Designing a minibinder against a flavodoxin-like protein from Thiotrichales

The target was a flavodoxin-like domain-containing protein from Thiotrichales, possibly represented here by a single domain. Its site combined several loops, polar in some places and aromatic in others, with a neighboring helix rich in hydrophobic residues.

Target sequence: MKLKILVIYASRAGSTQGVAQAIAEELVKRGVTVDMRFILDVKDVSTYHAVIIGSAIRSGRWLPEAIKFVKIHQRQLRKRPVAYFAVGITLYDNRQESRDKILAALKPVCDWVEPVDIGLFAGAMRSRRLKFLGRLLIKFLRVPEGDYRDFPAIRAWAEQLLTKIQLLIKE

Starting binder, 69 residues: NIFQDFAKTKAGAFELYDLLLGVEDQYVRDKYGPNANYLPNREELYNFTPEDAAEIMRRLEAEVRRRAQ

In silico complex, binder last:
Amino acid sequence: MKLKILVIYASRAGSTQGVAQAIAEELVKRGVTVDMRFILDVKDVSTYHAVIIGSAIRSGRWLPEAIKFVKIHQRQLRKRPVAYFAVGITLYDNRQESRDKILAALKPVCDWVEPVDIGLFAGAMRSRRLKFLGRLLIKFLRVPEGDYRDFPAIRAWAEQLLTKIQLLIKE
Amino acid sequence: NIFQDFAKTKAGAFELYDLLLGVEDQYVRDKYGPNANYLPNREELYNFTPEDAAEIMRRLEAEVRRRAQ
Repeated sequence: MKLKILVIYASRAGSTQGVAQAIAEELVKRGVTVDMRFILDVKDVSTYHAVIIGSAIRSGRWLPEAIKFVKIHQRQLRKRPVAYFAVGITLYDNRQESRDKILAALKPVCDWVEPVDIGLFAGAMRSRRLKFLGRLLIKFLRVPEGDYRDFPAIRAWAEQLLTKIQLLIKE
Repeated sequence: NIFQDFAKTKAGAFELYDLLLGVEDQYVRDKYGPNANYLPNREELYNFTPEDAAEIMRRLEAEVRRRAQ
């Protein structure tokens, strides 16, 4: 196995972990050695040929631990291809306005380490994971529950990303 | 009612829920410390009491009012 890729995720409720899993599975299917790690368990990226970093979106932003991770590790991340992904329920309809807001929020992270690609994916909203507050809010606001994740699109993104990474590494 | 105005569209409703998630995260950090979101059992910290819920909703309302202006 020649190519080794790290997939890092920051999550609160698990929908982002599922996206990271789908990406990792697609890469493994194509012969890549993949480590998939929760972001707080990662101390060193220097042994990987490429790094994929994803986070849930809350209040329109990546989680603080994902932002901090890129800032802290930026020198090592700059030495290899890096990609980002974001998972948020405001992306449920894939509108350009929603995508532009998230991309603008990611700009400072991109200024530290320019990614080869950014994946923007809808998340999931499930009533069983909502606490009493969330259920009241949904009831009054008619927010439709559901899993809005588009796994075919996520896997296609991972496939196209792998092609970009392979070209940049030049074995 | 302020929530109804903010979320009168489907997009606004999803945005309001996204804001609630962020307010909850910050509340947990305020109550249990800056590293609380990193704990192995962090989801248990989101089992809010009625008192927690009242403060979270107050913070959400304040955020919505700020954005509405």

All structures were modelled, and each effect on binding described here came from a calculation rather than an experiment. Every variant was built on, and compared with, the best design so far, called the incumbent.

At the start, the binder's second helix made most of the contacts. Binder Phe14 lay among target Ile89, Tyr92, Met125, Val143, Pro144 and Tyr148. Binder Asp18 hydrogen-bonded to the backbone of target Ser59 and Gly60, and binder Asp25 formed salt bridges with target Arg12 and Arg58.

The first variant put tryptophan in place of both binder Leu21 and Arg42, and predicted affinity was lower. Leu21, on the second helix, had rested on target Arg58, and the larger ring also reached target Ile89, Met125 and Leu130. Trp42, on the third helix, gave up the arginine's contact with target Phe38 and only grazed the surface. Binder Asp25 lost its salt bridge to target Arg58, which may have offset the added packing.

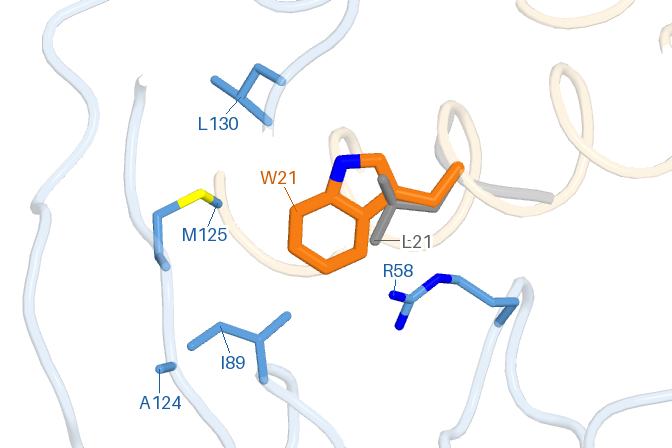
Tryptophan in place of binder Leu21 near target Arg58, Ile89, Met125 and Leu130, with the old side chain gray, the new one orange and target residues blue. In every panel, a dashed line is a polar contact in that particular model; the description keeps to bonds found in a majority of the models.

Alanine in place of binder Phe14, with serine in place of Gly22, was strongly disfavored by the calculation. Of the phenylalanine's partners, alanine kept only target Tyr92, and binder Asp18 lost its backbone hydrogen bond with target Ser59. Position 22 made little contact in either form, so an emptied hydrophobic pocket was the likelier cause.

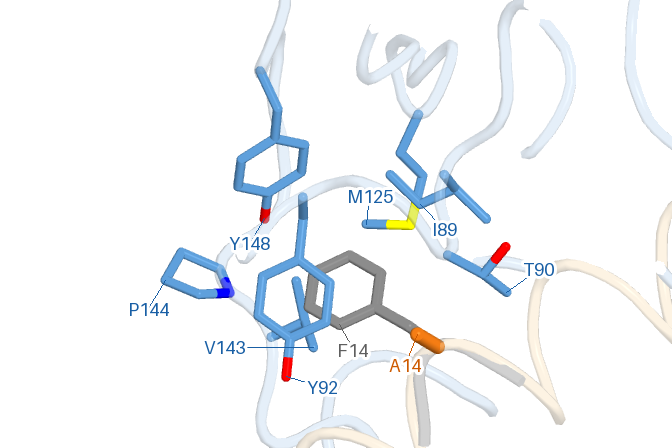
Alanine in place of binder Phe14, with target Ile89, Tyr92, Met125, Val143 and Tyr148.

Glutamate in place of binder Arg29 and phenylalanine in place of binder Tyr38 left predicted affinity about the same. The first removed a positive charge near target Arg12 but found no steady partner. The second, in a loop, kept its packing on target Leu40 and Glu65 and added Arg12. Neither mutation was carried forward.

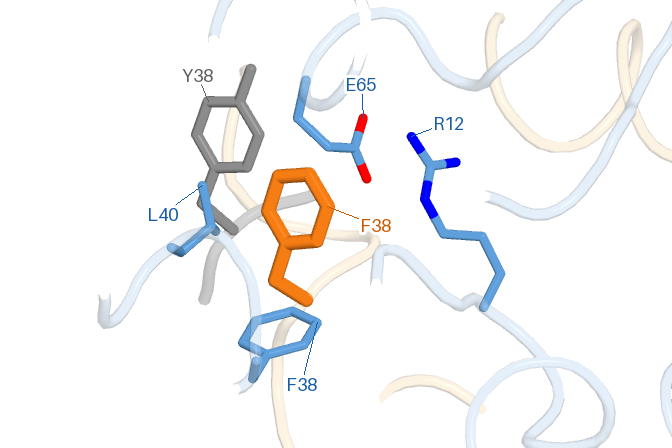
Phenylalanine in place of binder Tyr38, with target Arg12, Phe38, Leu40 and Glu65.

With valine in place of binder Ile2 and leucine in place of Tyr17, the design was more likely to bind, by the model. Position 2 had no steady contact before or after. Leu17, on the second helix, kept the tyrosine's contacts with target Met125 and Leu130 and added Leu137 and Ile138, suggesting that a compact aliphatic side chain suited this greasy patch. The variant became the incumbent, with both mutations.

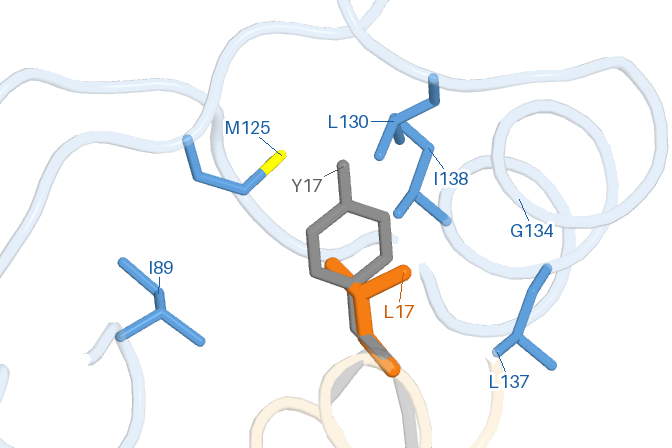
Leucine in place of binder Tyr17, with target Met125, Leu130, Leu137 and Ile138.

Predicted affinity fell with leucine in place of binder Phe14 and aspartate in place of Glu24. Like alanine, leucine held on to target Tyr92 alone, so hydrophobicity without a ring's reach seemed insufficient. Asp24 gained a salt bridge with target Arg129 where the glutamate had hardly made contact, but the pair still fell short.

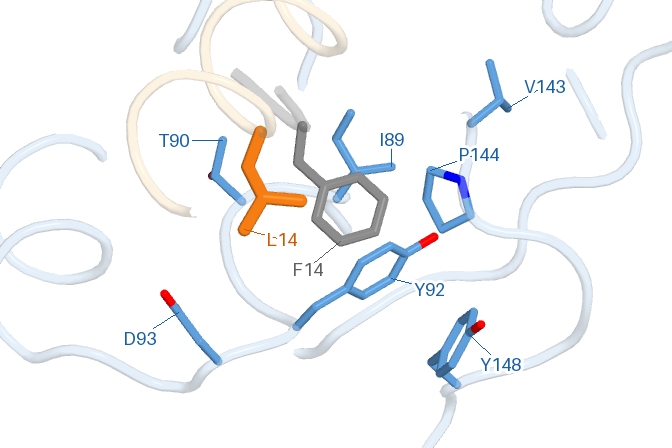
Leucine in place of binder Phe14, with target Ile89, Tyr92, Val143 and Tyr148.

Valine in place of binder Ala13 and asparagine in place of Asp25 made binding far less likely, by the model. Position 13 shifted from target Leu141 to Val143, while the neutral Asn25 lost the salt bridges to target Arg12 and Arg58. Losing the charge was a plausible cause, although a beta-branched valine could also have strained the second helix.

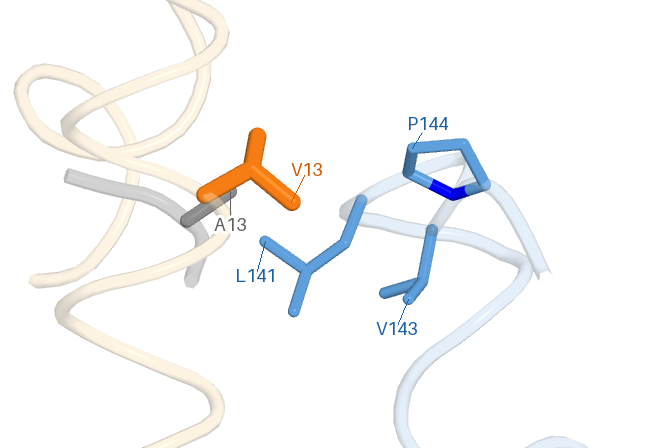
Valine in place of binder Ala13, with target Leu141, Val143 and Pro144.

The calculation heavily disfavored serine in place of binder Ala7 combined with proline in place of Leu20. Ala7, on the first helix, had touched target Leu141, and Leu20 had lain against target Leu133 and Leu137. The variant could not be placed reliably on the target. Proline lacks the backbone hydrogen that a helix needs, so it probably disrupted the main binding helix.

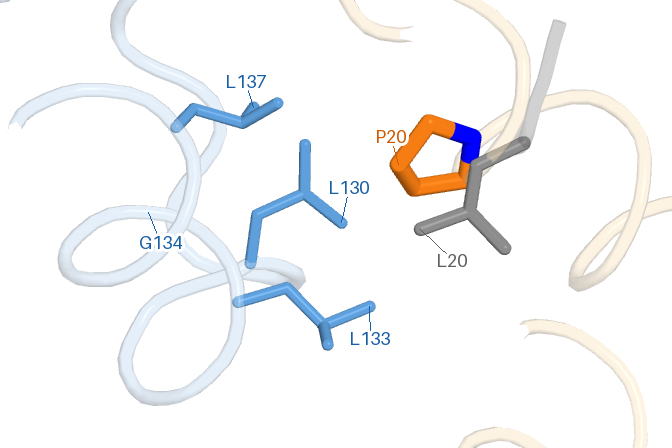
Proline in place of binder Leu20, with target Leu130, Leu133, Gly134 and Leu137.

Lysine in place of binder Glu15, together with glutamine in place of Arg67, lowered predicted affinity. The charge reversal on the second helix removed a salt bridge with target Lys101 and left the lysine just brushing target Thr90. On the fourth helix, Gln67 lost the arginine's hydrogen bond to the backbone of target Ser59. Either loss could have mattered.

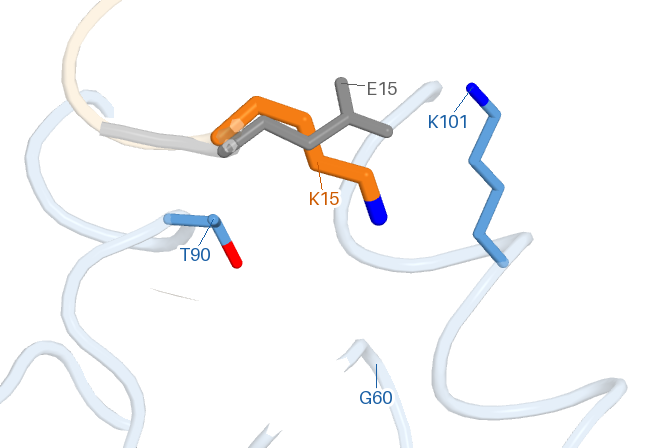
Lysine in place of binder Glu15, with target Gly60, Thr90 and Lys101.

A variant with glutamate in place of binder Leu21 and glutamine in place of Glu24 was less likely to bind, by the model. Glu21 formed a salt bridge with target Arg58 but gave up the leucine's packing on target Leu130, while position 24 stayed peripheral. The new ion pair perhaps did not repay the cost of placing a charge beside a hydrophobic patch.

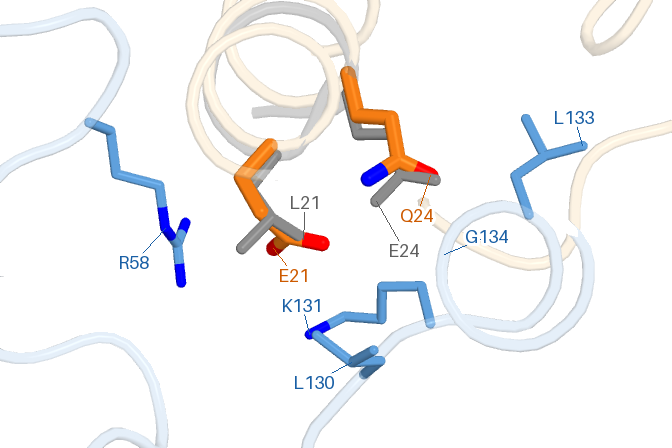
Glutamate in place of binder Leu21 and glutamine in place of Glu24, with target Arg58, Leu130, Lys131 and Leu133.

Glutamine in place of binder Tyr46 and valine in place of Met57 made little difference to predicted affinity. Tyr46, on the third helix, had packed against target Lys131, and Met57, on the fourth, against target Leu133. Both contacts disappeared, which suggested that they contributed little. The incumbent stayed.

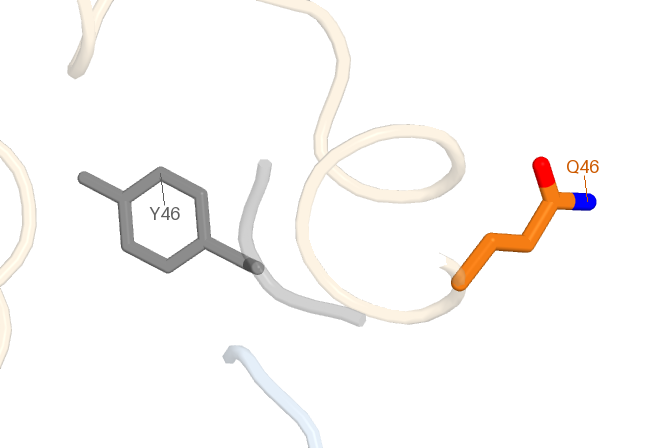
Glutamine in place of binder Tyr46, with the old binder laid onto the new pose and no target residue near enough to draw.

Isoleucine in place of binder Asp18, with lysine in place of Arg67, was much less likely to bind, by the model. No dependable pose emerged. Asp18 had packed on target Arg58 and Thr90 while hydrogen-bonding to the backbone of Ser59 and Gly60, a polar setting that an isoleucine side chain cannot satisfy. This seemed more serious than replacing Arg67, another partner of target Ser59, since the earlier variant with glutamine there had kept a pose.

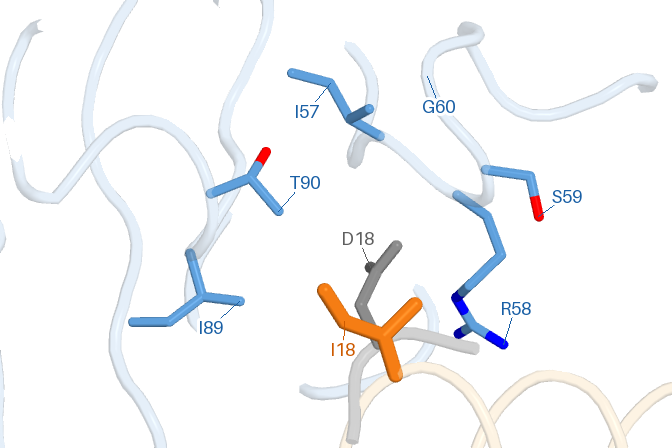
Isoleucine in place of binder Asp18, with target Arg58, Ser59, Gly60 and Thr90.

Tyrosine in place of binder Phe14 and phenylalanine in place of Leu20 raised predicted affinity. Tyr14 kept the ring's packing and added hydrogen bonds to target Tyr148 and the backbone of Pro144, so the pocket appeared to have a polar edge suited to a hydroxyl. Phe20 kept target Leu133 and Leu137 and also covered Gly134, whose lack of a side chain plausibly left room for a flat ring. Binder Lys10 gained a hydrogen bond to target Tyr148 as well. Both mutations passed into the new incumbent.

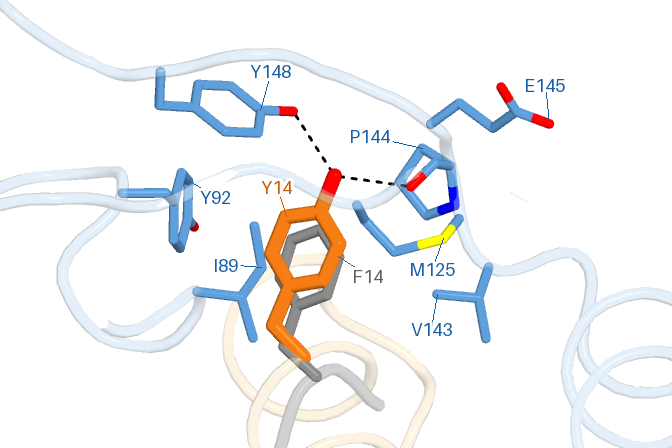
Tyrosine in place of binder Phe14, with target Ile89, Tyr92, Pro144 and Tyr148.

Phenylalanine in place of binder Tyr14, with lysine in place of Glu24, was disfavored by the calculation. The hydroxyl's hydrogen bonds vanished, as did the one from binder Lys10 to target Tyr148. This supported a role for the hydroxyl without isolating it, because Lys24 also brought a positive charge close to target Arg58.

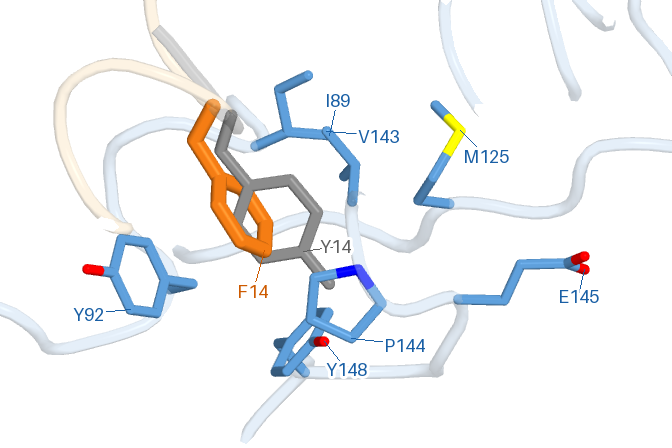
Phenylalanine in place of binder Tyr14, with target Tyr92, Val143, Pro144 and Tyr148.

The calculation favored phenylalanine in place of binder Ala11 together with glutamate in place of Asp25. Phe11, early in the second helix, kept the alanine's packing and backbone hydrogen bond with target Tyr92 and extended to Thr90 and Arg95, plausibly covering surface that a methyl group could not reach. Position 25 stayed acidic, but its salt bridge moved from target Arg12, by then the aspartate's only partner, to Arg58. This variant became the incumbent, with the credit undivided between its mutations.

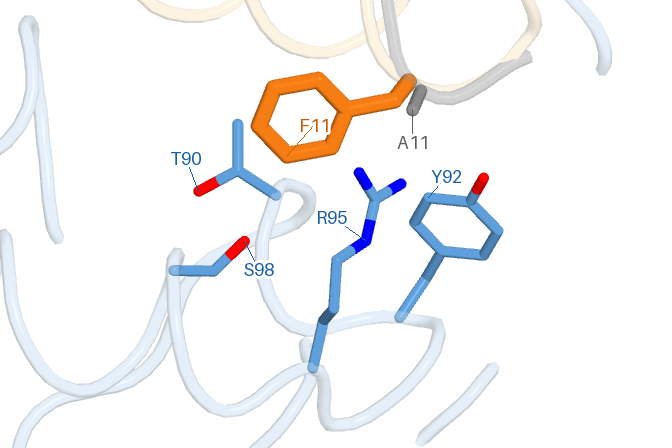
Phenylalanine in place of binder Ala11, with target Thr90, Tyr92, Arg95 and Ser98.

Predicted affinity dropped sharply with isoleucine in place of binder Ala13 and alanine in place of Asp18. The model again found no trustworthy pose. Alanine could not supply the aspartate's side-chain hydrogen bonds to the target loop at Ser59 and Gly60, echoing the earlier substitution there. However, Ala13 had sat against target Val143, and a branched residue might also have crowded that contact.

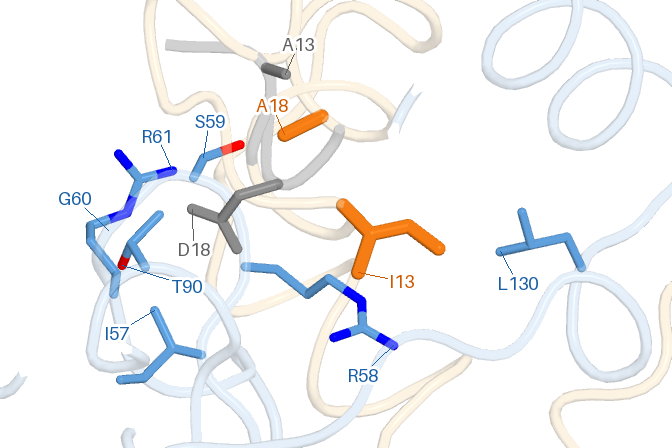
Alanine in place of binder Asp18 and isoleucine in place of Ala13, laid onto the earlier design's pose, with target Arg58, Ser59, Gly60 and Thr90.

Tyrosine in place of both binder Phe3 and Arg29 was strongly disfavored by the calculation. Tyr3, on the first helix, still packed on target Leu141. Tyr29 lost the arginine's contact with target Pro64, and binder Leu19 slipped off target Ser59. These modest changes did not explain so large a drop.

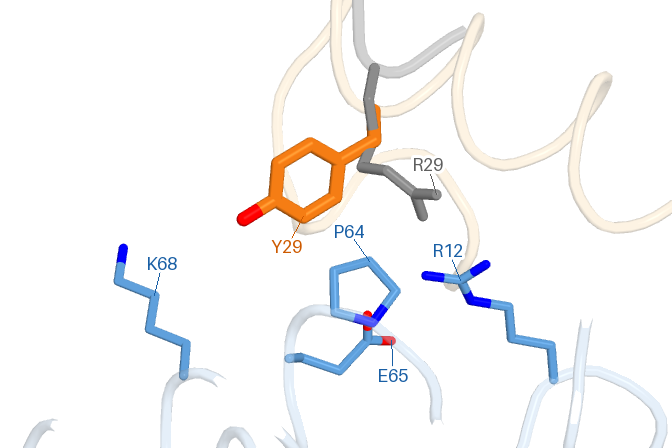
Tyrosine in place of binder Arg29, with target Arg12, Pro64, Glu65 and Lys68.

With phenylalanine in place of binder Leu17 and tyrosine in place of Phe20, predicted affinity was far lower. Both kept their partners, with Phe17 adding target Gly134 and Val143 and Tyr20 hydrogen-bonding to the backbone of target Gly134. Binder Leu21, however, lost target Leu130. Neighboring rings may have crowded the patch, consistent with leucine's earlier advantage at position 17, but the contacts alone did not account for the size of the loss.

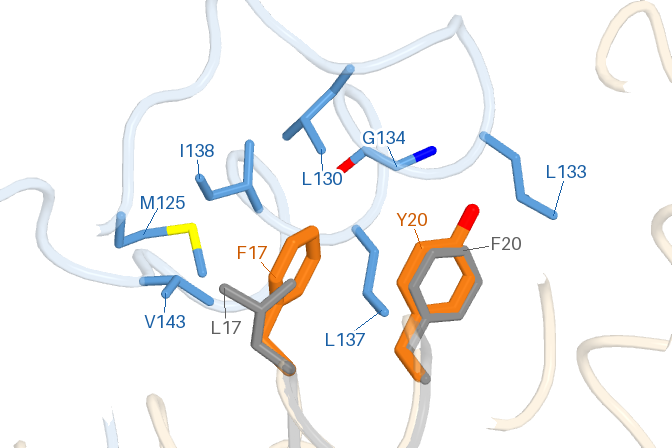
Phenylalanine in place of binder Leu17 and tyrosine in place of Phe20, with target Met125, Leu130, Gly134, Leu137 and Ile138.

Glutamine in place of binder Phe20 and histidine in place of Arg42 made binding less likely, by the model. Gln20 left target Leu133, Gly134 and Leu137 for Leu136 and Ile138, and nearby packing rearranged. His42 gained a hydrogen bond to target Arg12 where the arginine had no steady contact. That gain apparently did not offset putting a polar amide against a hydrophobic helix.

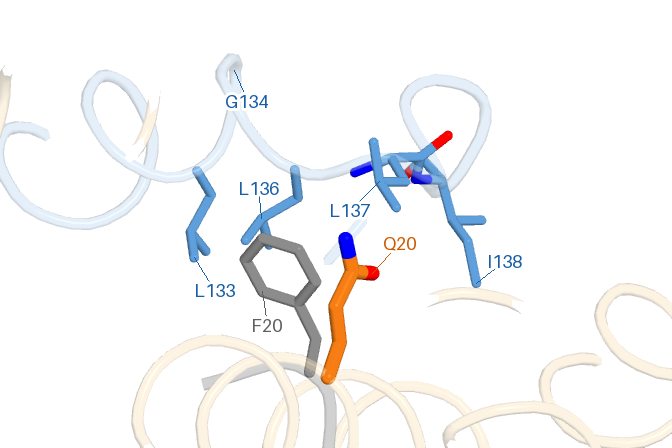
Glutamine in place of binder Phe20, with target Leu133, Gly134, Leu136, Leu137 and Ile138.

The best design overall carried Val2, Phe11, Tyr14, Leu17, Phe20 and Glu25 as its changes from the start. It had a confidently modelled interface and was far more likely to bind than the starting design, by the model.

Final binder: NVFQDFAKTKFGAYELLDLFLGVEEQYVRDKYGPNANYLPNREELYNFTPEDAAEIMRRLEAEVRRRAQ

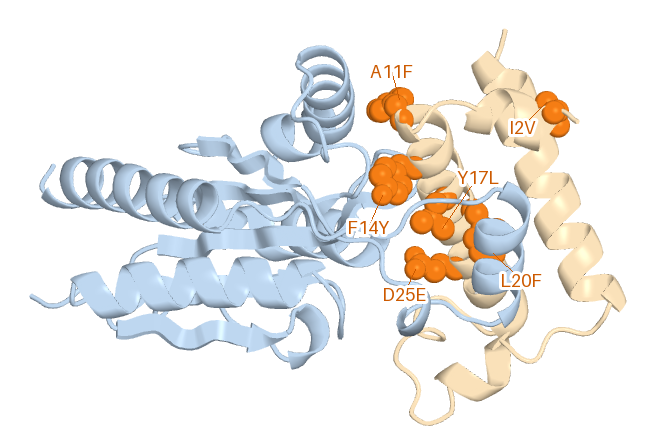
The whole final complex, with the target pale blue, the binder pale orange and the side chains that differ from the start as orange spheres.

The predictions favored a binder whose second helix carried the interface, though paired mutations left each position's share an inference. At binder position 14 they favored an aromatic ring, preferably tyrosine, filling the pocket around target Ile89, Tyr92 and Met125 and hydrogen-bonding to Pro144 and Tyr148. They favored aspartate at 18 against the backbone of target Ser59 and Gly60, an acid at 25 near target Arg58, and phenylalanine at 11 over target Tyr92 and Arg95. For the hydrophobic stretch from target Leu130 to Ile138, they favored leucine at binder positions 17 and 21 and phenylalanine at 20.

The calculation disfavored variants with proline in that helix, a smaller side chain at 14, a nonpolar one at 18, a branched one at 13, a polar one at 20 or 21, or lysine facing the target's basic residues. Extra contacts alone did not raise predicted affinity, and larger rings at 17 and 21 appeared among the changes to avoid.